The binder covers a largely hydrophobic surface of a nuclear transport factor 2 family protein from Flavobacterium sp., where helices and their connecting loops display tryptophan, leucine and phenylalanine side chains, with charged residues nearby. The binder is a helical miniprotein of 80 residues.

Target sequence: MTPSAIEIVKQFYTAFQNGNSQAMKACYNEQALFSDPVFGLLNYTEVSAMWEMLLKRSKGNLSITFDDIIQNNDIVCVTWIAEYSFGKENRRVKNIIRAKIKCKDGKIIEHHDSFDLWKWNRMALGWKGVLLGWTPFMKRKIKAQALQSLNTYLNRT

Starting binder sequence: MSEKEKFKEELKEVLEEAAEENPEIQPNVKVMVKGIYIGRKEGDVKAVLKKLSEEEREAYKEGFKKLSGLSDEDLKEIFN

The predicted pose of the binder on its target:
Amino acid sequence: MTPSAIEIVKQFYTAFQNGNSQAMKACYNEQALFSDPVFGLLNYTEVSAMWEMLLKRSKGNLSITFDDIIQNNDIVCVTWIAEYSFGKENRRVKNIIRAKIKCKDGKIIEHHDSFDLWKWNRMALGWKGVLLGWTPFMKRKIKAQALQSLNTYLNRT
Amino acid sequence: MSEKEKFKEELKEVLEEAAEENPEIQPNVKVMVKGIYIGRKEGDVKAVLKKLSEEEREAYKEGFKKLSGLSDEDLKEIFN
């Protein structure tokens, strides 16, 4: 039984909505590559851990919606939205992400997320995000912090 | 209102919030908005500094330093 690329993508984001990181992980090929503006390039083990970490640390205050699933040849595009409270000040974030996903043998083999990091900084960090968020310095700091968190998480499992 | 004017008005509001939280800091809001707008468009600090007058550059750097609270080393990395 080989699900279509659209069916796999729907399964992935449905699992995400339900907080089911194991079901999300099951959608990936073990040789999958993932990228986004914060973490950069991640392999199967790293991206699976990243989703698990985000879901566990959200403590149920993460809302996922998705729409506009369109397949163009072997690429599936989807727009998804993450809504959550960020940081000690509980700043409300509504991040709009565009995913481009390729599947092979009924599994995700390539997964590229894009979103406006400057807008994310503004929502998550307030006026300091506005002041600093456009700078390469802040982009490097955010990436370094994100990777450090993921590496810490990976070393505890 | 144009996209540019909407963005600048939004920045103005955010910077006024920062000034209220830090009443001892009196940044030149007009210069800060100009610098941030250019920075977002260009993504390059040298382009920002080049497009500001010398007086604006000094005000921008001073406001950036005071509002950010960053060390001199971090500021050197950002502006160099």

All structures and outcomes here are computed predictions, and none has been confirmed by experiment. Each candidate is made from the running best, initially the starting binder. Edited positions always belong to the binder.

## Candidate 1: Arg40Asp

The modeled complex suggests that Arg40Asp, versus the running best, greatly loosens binding. Arg40, in helix 2, forms a salt bridge with target Asp116 and rests against target Trp118, whereas the variant cannot be placed with confidence. A short acidic side chain plausibly gives up that packing and repels Asp116.

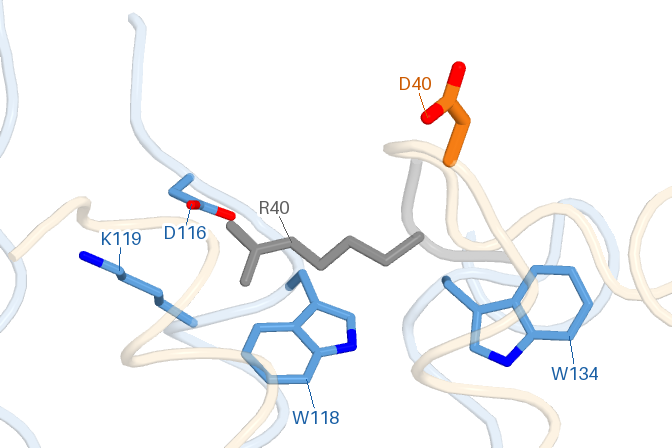
Arg40Asp, laid onto the earlier pose near target Asp116 and Trp118, with the old side chain gray, the new one orange and target residues blue. These views use one predicted model apiece and draw its polar contacts as dashes; the description keeps to bonds found in a majority of the models.

## Candidate 2: Arg40Glu and Tyr60His

Carrying Arg40Glu and Tyr60His, the design is predicted to be a much weaker binder. No reliable pose emerges. Tyr60, in helix 4, only grazes target Trp134, so another acid near target Asp116 is the likelier cause, though the edits are not separated.

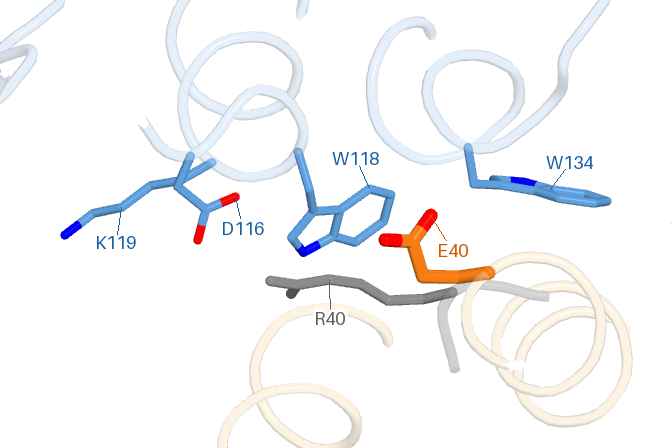
Arg40Glu with target Asp116, Trp118, Lys119 and Trp134.

## Candidate 3: Glu13Trp and Ile36Ala

The Glu13Trp and Ile36Ala variant is set against the running best, and its predicted binding is superior. In helix 1, Glu13 has no lasting contact, while Trp13 lies against target Arg122, Gly126 and Trp127. In helix 2, the smaller Ala36 trades target Val130 and Leu131 for Trp134. Added aromatic surface, reduced crowding or both may help. Both edits are carried forward.

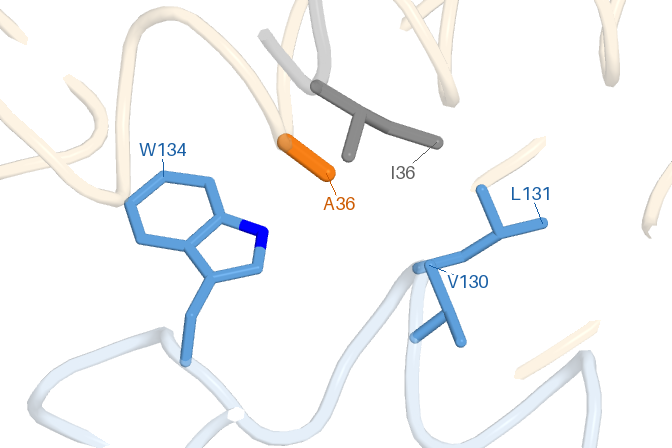
Ile36Ala with target Val130, Leu131 and Trp134.

## Candidate 4: Ser68Ile

Modeling suggests that Ser68Ile loosens binding. Ser68, in helix 4, just brushes target Leu132; isoleucine packs against it, and binder Asp74 gains a salt bridge with target Lys141. These apparent gains leave the decline unexplained.

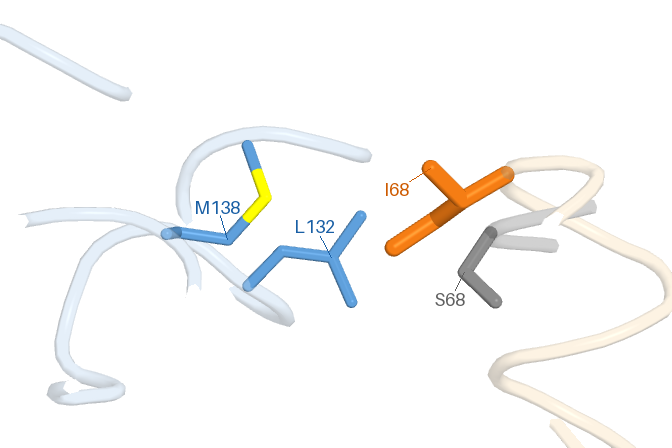
Ser68Ile with target Leu132 and Met138.

## Candidate 5: Tyr60Leu and Ile78Met

With Tyr60Leu and Ile78Met, the design is expected to bind more weakly than the running best. Leu60 loses the tyrosine's faint contact with target Trp134, while Met78, in helix 5, still meets target Phe137. Either the missing ring or the more flexible methionine could be responsible.

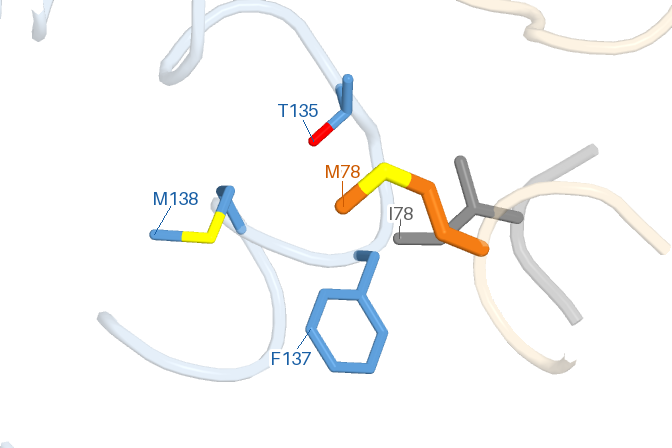
Ile78Met with target Thr135, Phe137 and Met138.

## Candidate 6: Gly39Asn and Glu77Phe

Set against the running best, the Gly39Asn and Glu77Phe variant has far inferior predicted binding. Position 39, in helix 2, skims target Trp134 before and after. Position 77, in helix 5, has no persistent contact in either design. The contacts do not account for the loss.

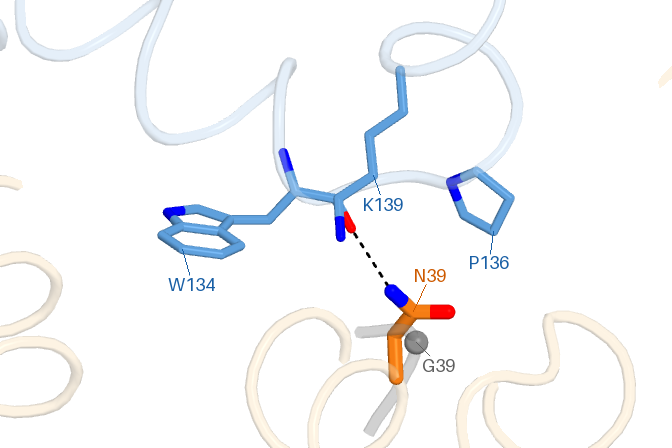
Gly39Asn near target Trp134, Pro136 and Lys139, with the old binder laid onto the new pose.

## Candidate 7: Val48Glu and Asp74Met

The model suggests that Val48Glu with Asp74Met sharply loosens binding. Val48, in helix 3, packs against target Trp134, and Asp74, in helix 5, lightly touches target Phe137. The variant's pose is uncertain. Putting a charge into a hydrophobic contact may be the cost, although Met74 could contribute.

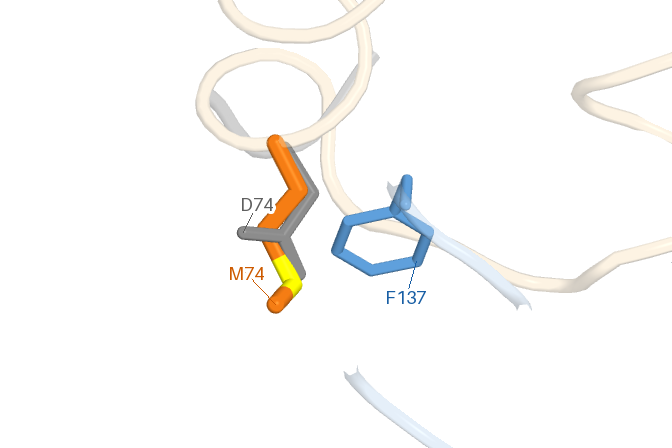
Asp74Met with target Phe137.

## Candidate 8: Glu10Tyr

Carrying Glu10Tyr, the design is predicted to bind about as well as the running best. Glu10, in helix 1, touches target Trp118 and pairs with target Arg122. Tyrosine keeps Trp118 and reaches target Val130, perhaps offsetting the lost salt bridge. Binder Glu21 also loses its pairing with target Lys128. Glu10 is retained.

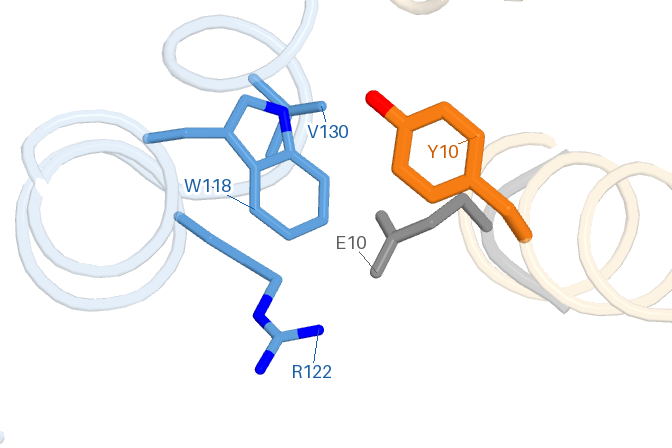
Glu10Tyr with target Trp118, Arg122 and Val130.

## Candidate 9: Ala36Lys and Phe64Gln

The Ala36Lys and Phe64Gln variant proves far inferior in computed binding. Ala36 sits against target Trp134, and Phe64, in helix 4, against target Leu132 and Thr135. After the edits, no dependable pose is found. Both put polar groups into largely nonpolar contacts, so either could be disruptive.

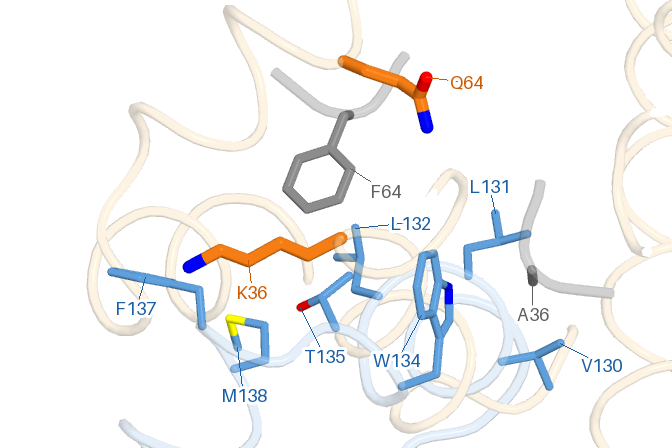
Phe64Gln and Ala36Lys, laid onto the earlier pose near target Leu131, Leu132, Trp134 and Thr135.

## Candidate 10: Trp13Tyr and Arg40Phe

The modeled complex suggests that Trp13Tyr with Arg40Phe loosens binding. Tyr13 fails to hold the tryptophan's contacts with target Arg122, Gly126 and Trp127. Phe40 lies on target Trp118, as Arg40 does, now without an Asp116 salt bridge. The smaller ring at 13 is a plausible cause, but is not tested alone.

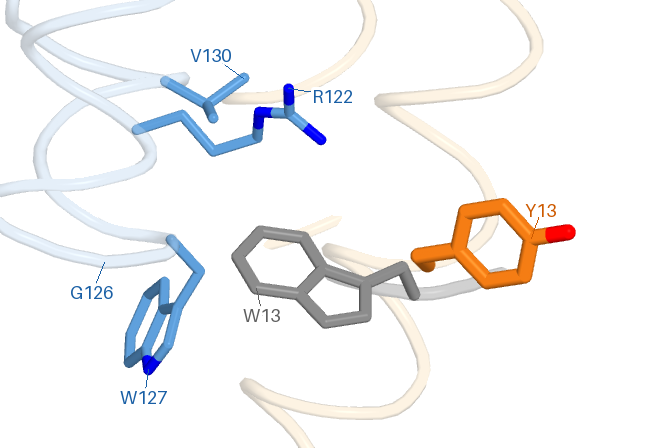
Trp13Tyr with target Arg122, Gly126, Trp127 and Val130.

## Candidate 11: Lys6Glu and Val45Ile

Carrying Lys6Glu and Val45Ile, the design is predicted to be a stronger binder. Position 6, in helix 1, makes no regular contact either way. Ile45, in helix 3, keeps valine's partners, target Trp134 and Thr135, and may fill that space better. Binder Asn22 and Ile25 now reach target Trp127, while binder Val14 leaves target Val130 and Leu131. Neither edit can be credited alone, and both are carried forward.

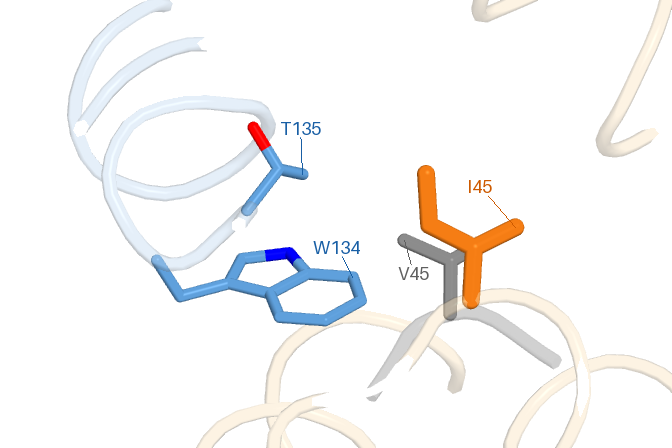
Val45Ile with target Trp134 and Thr135.

## Candidate 12: Ala18Val and Arg40Lys

Compared with the running best, the Ala18Val and Arg40Lys variant has inferior predicted binding. Val18, in helix 1, stays on target Trp127, and Lys40 on target Trp118. However, binder Glu17 and Glu21 lose, respectively, packing and a hydrogen bond with Trp127. Valine may crowd that ring, or lysine may cover Trp118 less well than arginine's flat guanidinium group.

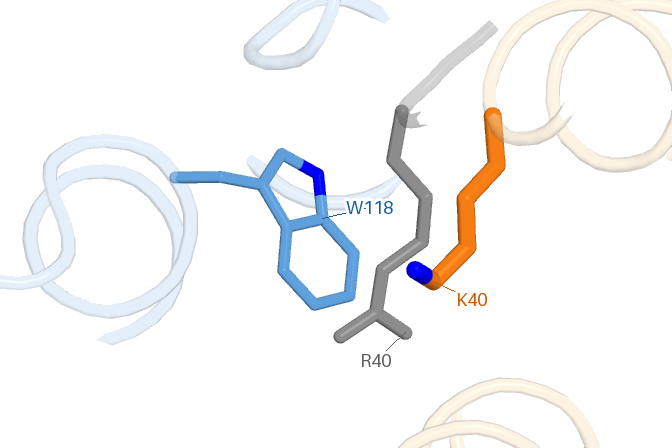
Arg40Lys with target Trp118.

## Candidate 13: Glu17Asp

Modeling suggests that Glu17Asp greatly loosens binding. Both acids touch target Trp127 from helix 1, but binder Ala36 and Tyr37 lose target Trp118, and binder Leu67 loses target Lys128. The shorter side chain, which is also less favorable in helices, may shift how the binder sits.

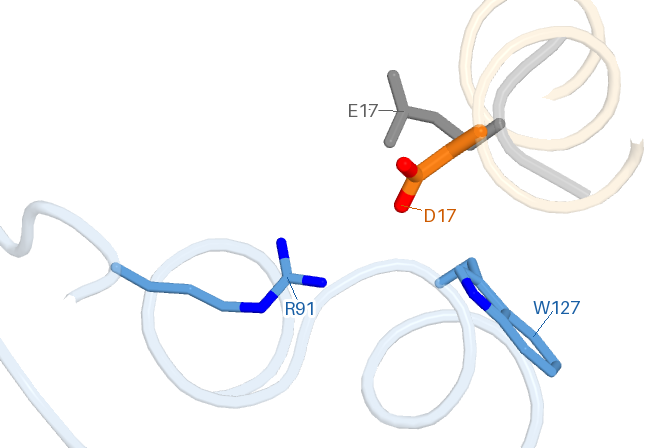
Glu17Asp with target Arg91 and Trp127.

## Candidate 14: Leu67Trp

With Leu67Trp, the design is expected to be a much weaker binder. Leu67, in helix 4, nestles among target Trp127, Lys128, Leu131 and Leu132. Tryptophan keeps only Trp127 and Leu131, and contacts in helices 1 and 2 rearrange, suggesting that the ring fits this site poorly.

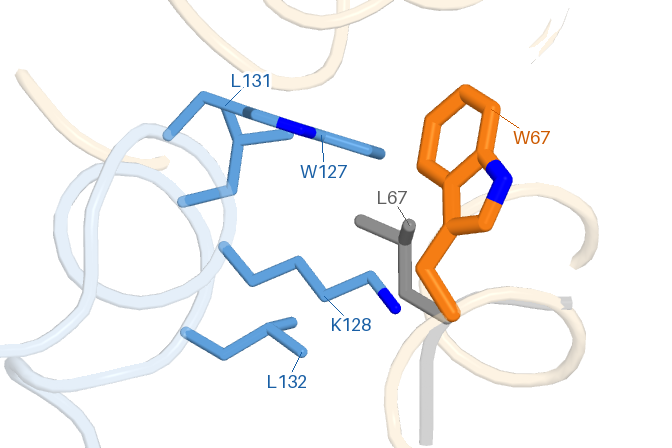
Leu67Trp with target Trp127, Lys128, Leu131 and Leu132.

## Candidate 15: Val14Glu and Arg40Gln

The Val14Glu and Arg40Gln variant is set against the running best, and its modeled binding is far inferior. Position 14, in helix 1, moves from target Trp127 to Val130, and neighboring binder Trp13 loses target Arg122 and Gly126. Gln40 remains on target Trp118. A charge at 14 may unsettle the hydrophobic packing, though Gln40 could share the blame.

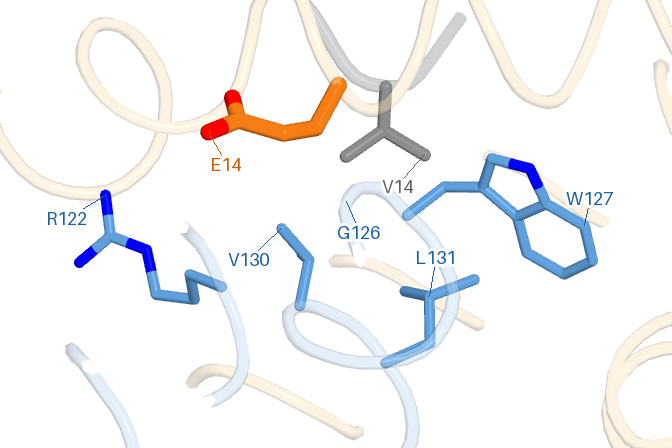
Val14Glu with target Trp127, Val130 and Leu131.

## Candidate 16: Leu67Asp

The model suggests that Leu67Asp severely loosens binding. Aspartate retains only target Trp127, giving up Lys128, Leu131 and Leu132. Together with Leu67Trp, this implies that the site needs both nonpolar character and a shape close to leucine's.

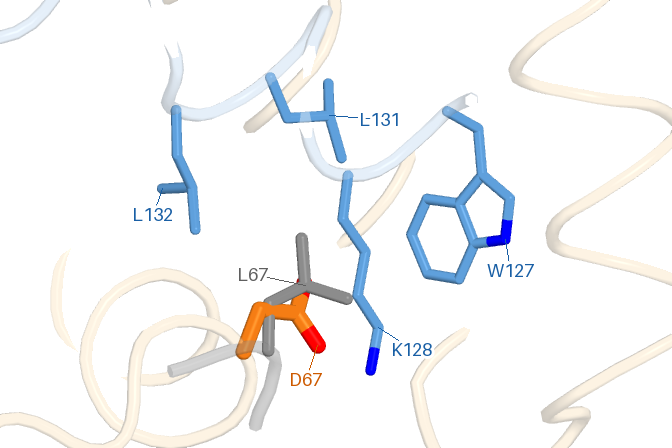
Leu67Asp with target Trp127, Lys128, Leu131 and Leu132.

## Candidate 17: Ala36Met

Carrying Ala36Met, the design is predicted to bind more weakly. Ala36 now rests on target Trp118, and methionine also reaches target Val130 and Trp134. Yet binder Val33 loses target Leu131, and binder Tyr37 loses Trp118. The extra bulk probably displaces these neighbors in helix 2.

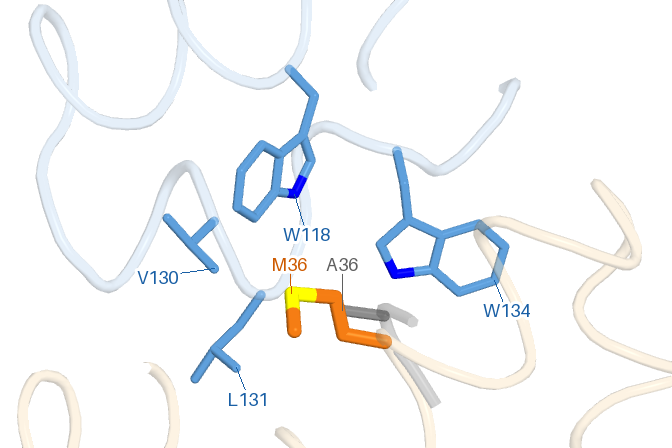
Ala36Met with target Trp118, Val130, Leu131 and Trp134.

## Candidate 18: Val33Leu

Against the running best, the Val33Leu variant shows far superior predicted binding. Both side chains meet target Leu131 from helix 2, but leucine reaches farther and favors helices more, which may improve the fit. Binder Glu21 regains its salt bridge with target Lys128, while binder Glu10 leaves target Val130. These modest shifts only partly explain so large a gain. The edit is kept.

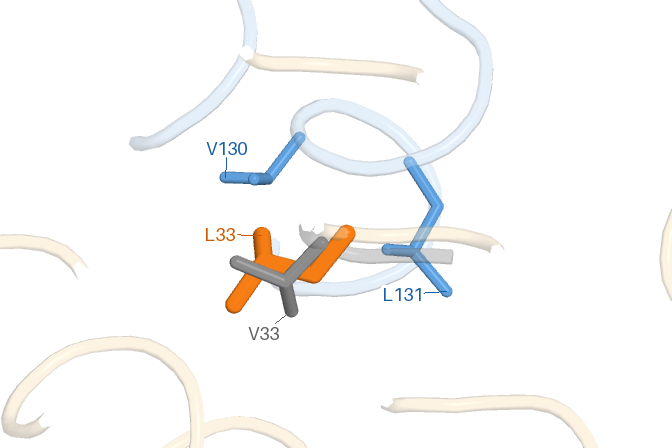
Val33Leu with target Val130 and Leu131.

## What the predictions favor

The best design overall is candidate 18, which combines Lys6Glu, Glu13Trp, Val33Leu, Ile36Ala and Val45Ile. Its interface is modeled with confidence, and its predicted binding far exceeds that of the starting binder.

Final binder sequence: MSEKEEFKEELKWVLEEAAEENPEIQPNVKVMLKGAYIGRKEGDIKAVLKKLSEEEREAYKEGFKKLSGLSDEDLKEIFN

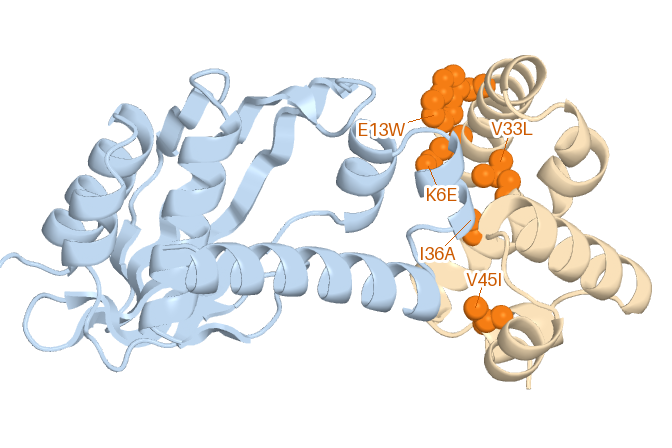
The final complex, with the target pale blue, the binder pale orange and side chains that differ from the start as orange spheres.

The predictions favor closely fitted nonpolar packing around the target's tryptophans and leucines. Target Trp127 is central, surrounded by binder Trp13, Val14, Glu17, Ala18, Glu21, Asn22 and Ile25. Binder Leu33 and Leu67 cover target Leu131, and single edits support leucine at both positions and glutamate over aspartate at 17. Target Trp118 is met by a small Ala36, Tyr37 and Arg40, for which no tested replacement appears in an improved design.

Hydrophobic binder residues also cover target Trp134 (Ile45 and Val48), Leu132 (Phe64) and Phe137 (Leu70 and Ile78), although evidence there comes from paired edits or contacts alone. Binder Glu10 and Glu21 pair with target Arg122 and Lys128, but those salt bridges appear dispensable.

The models disfavor acids at binder positions 40 and 67, added bulk at 36, 67 and 68 and, less certainly, charged or polar residues at 14, 48 and 64. Extra contacts alone do not ensure better predicted binding, particularly when neighboring residues lose theirs.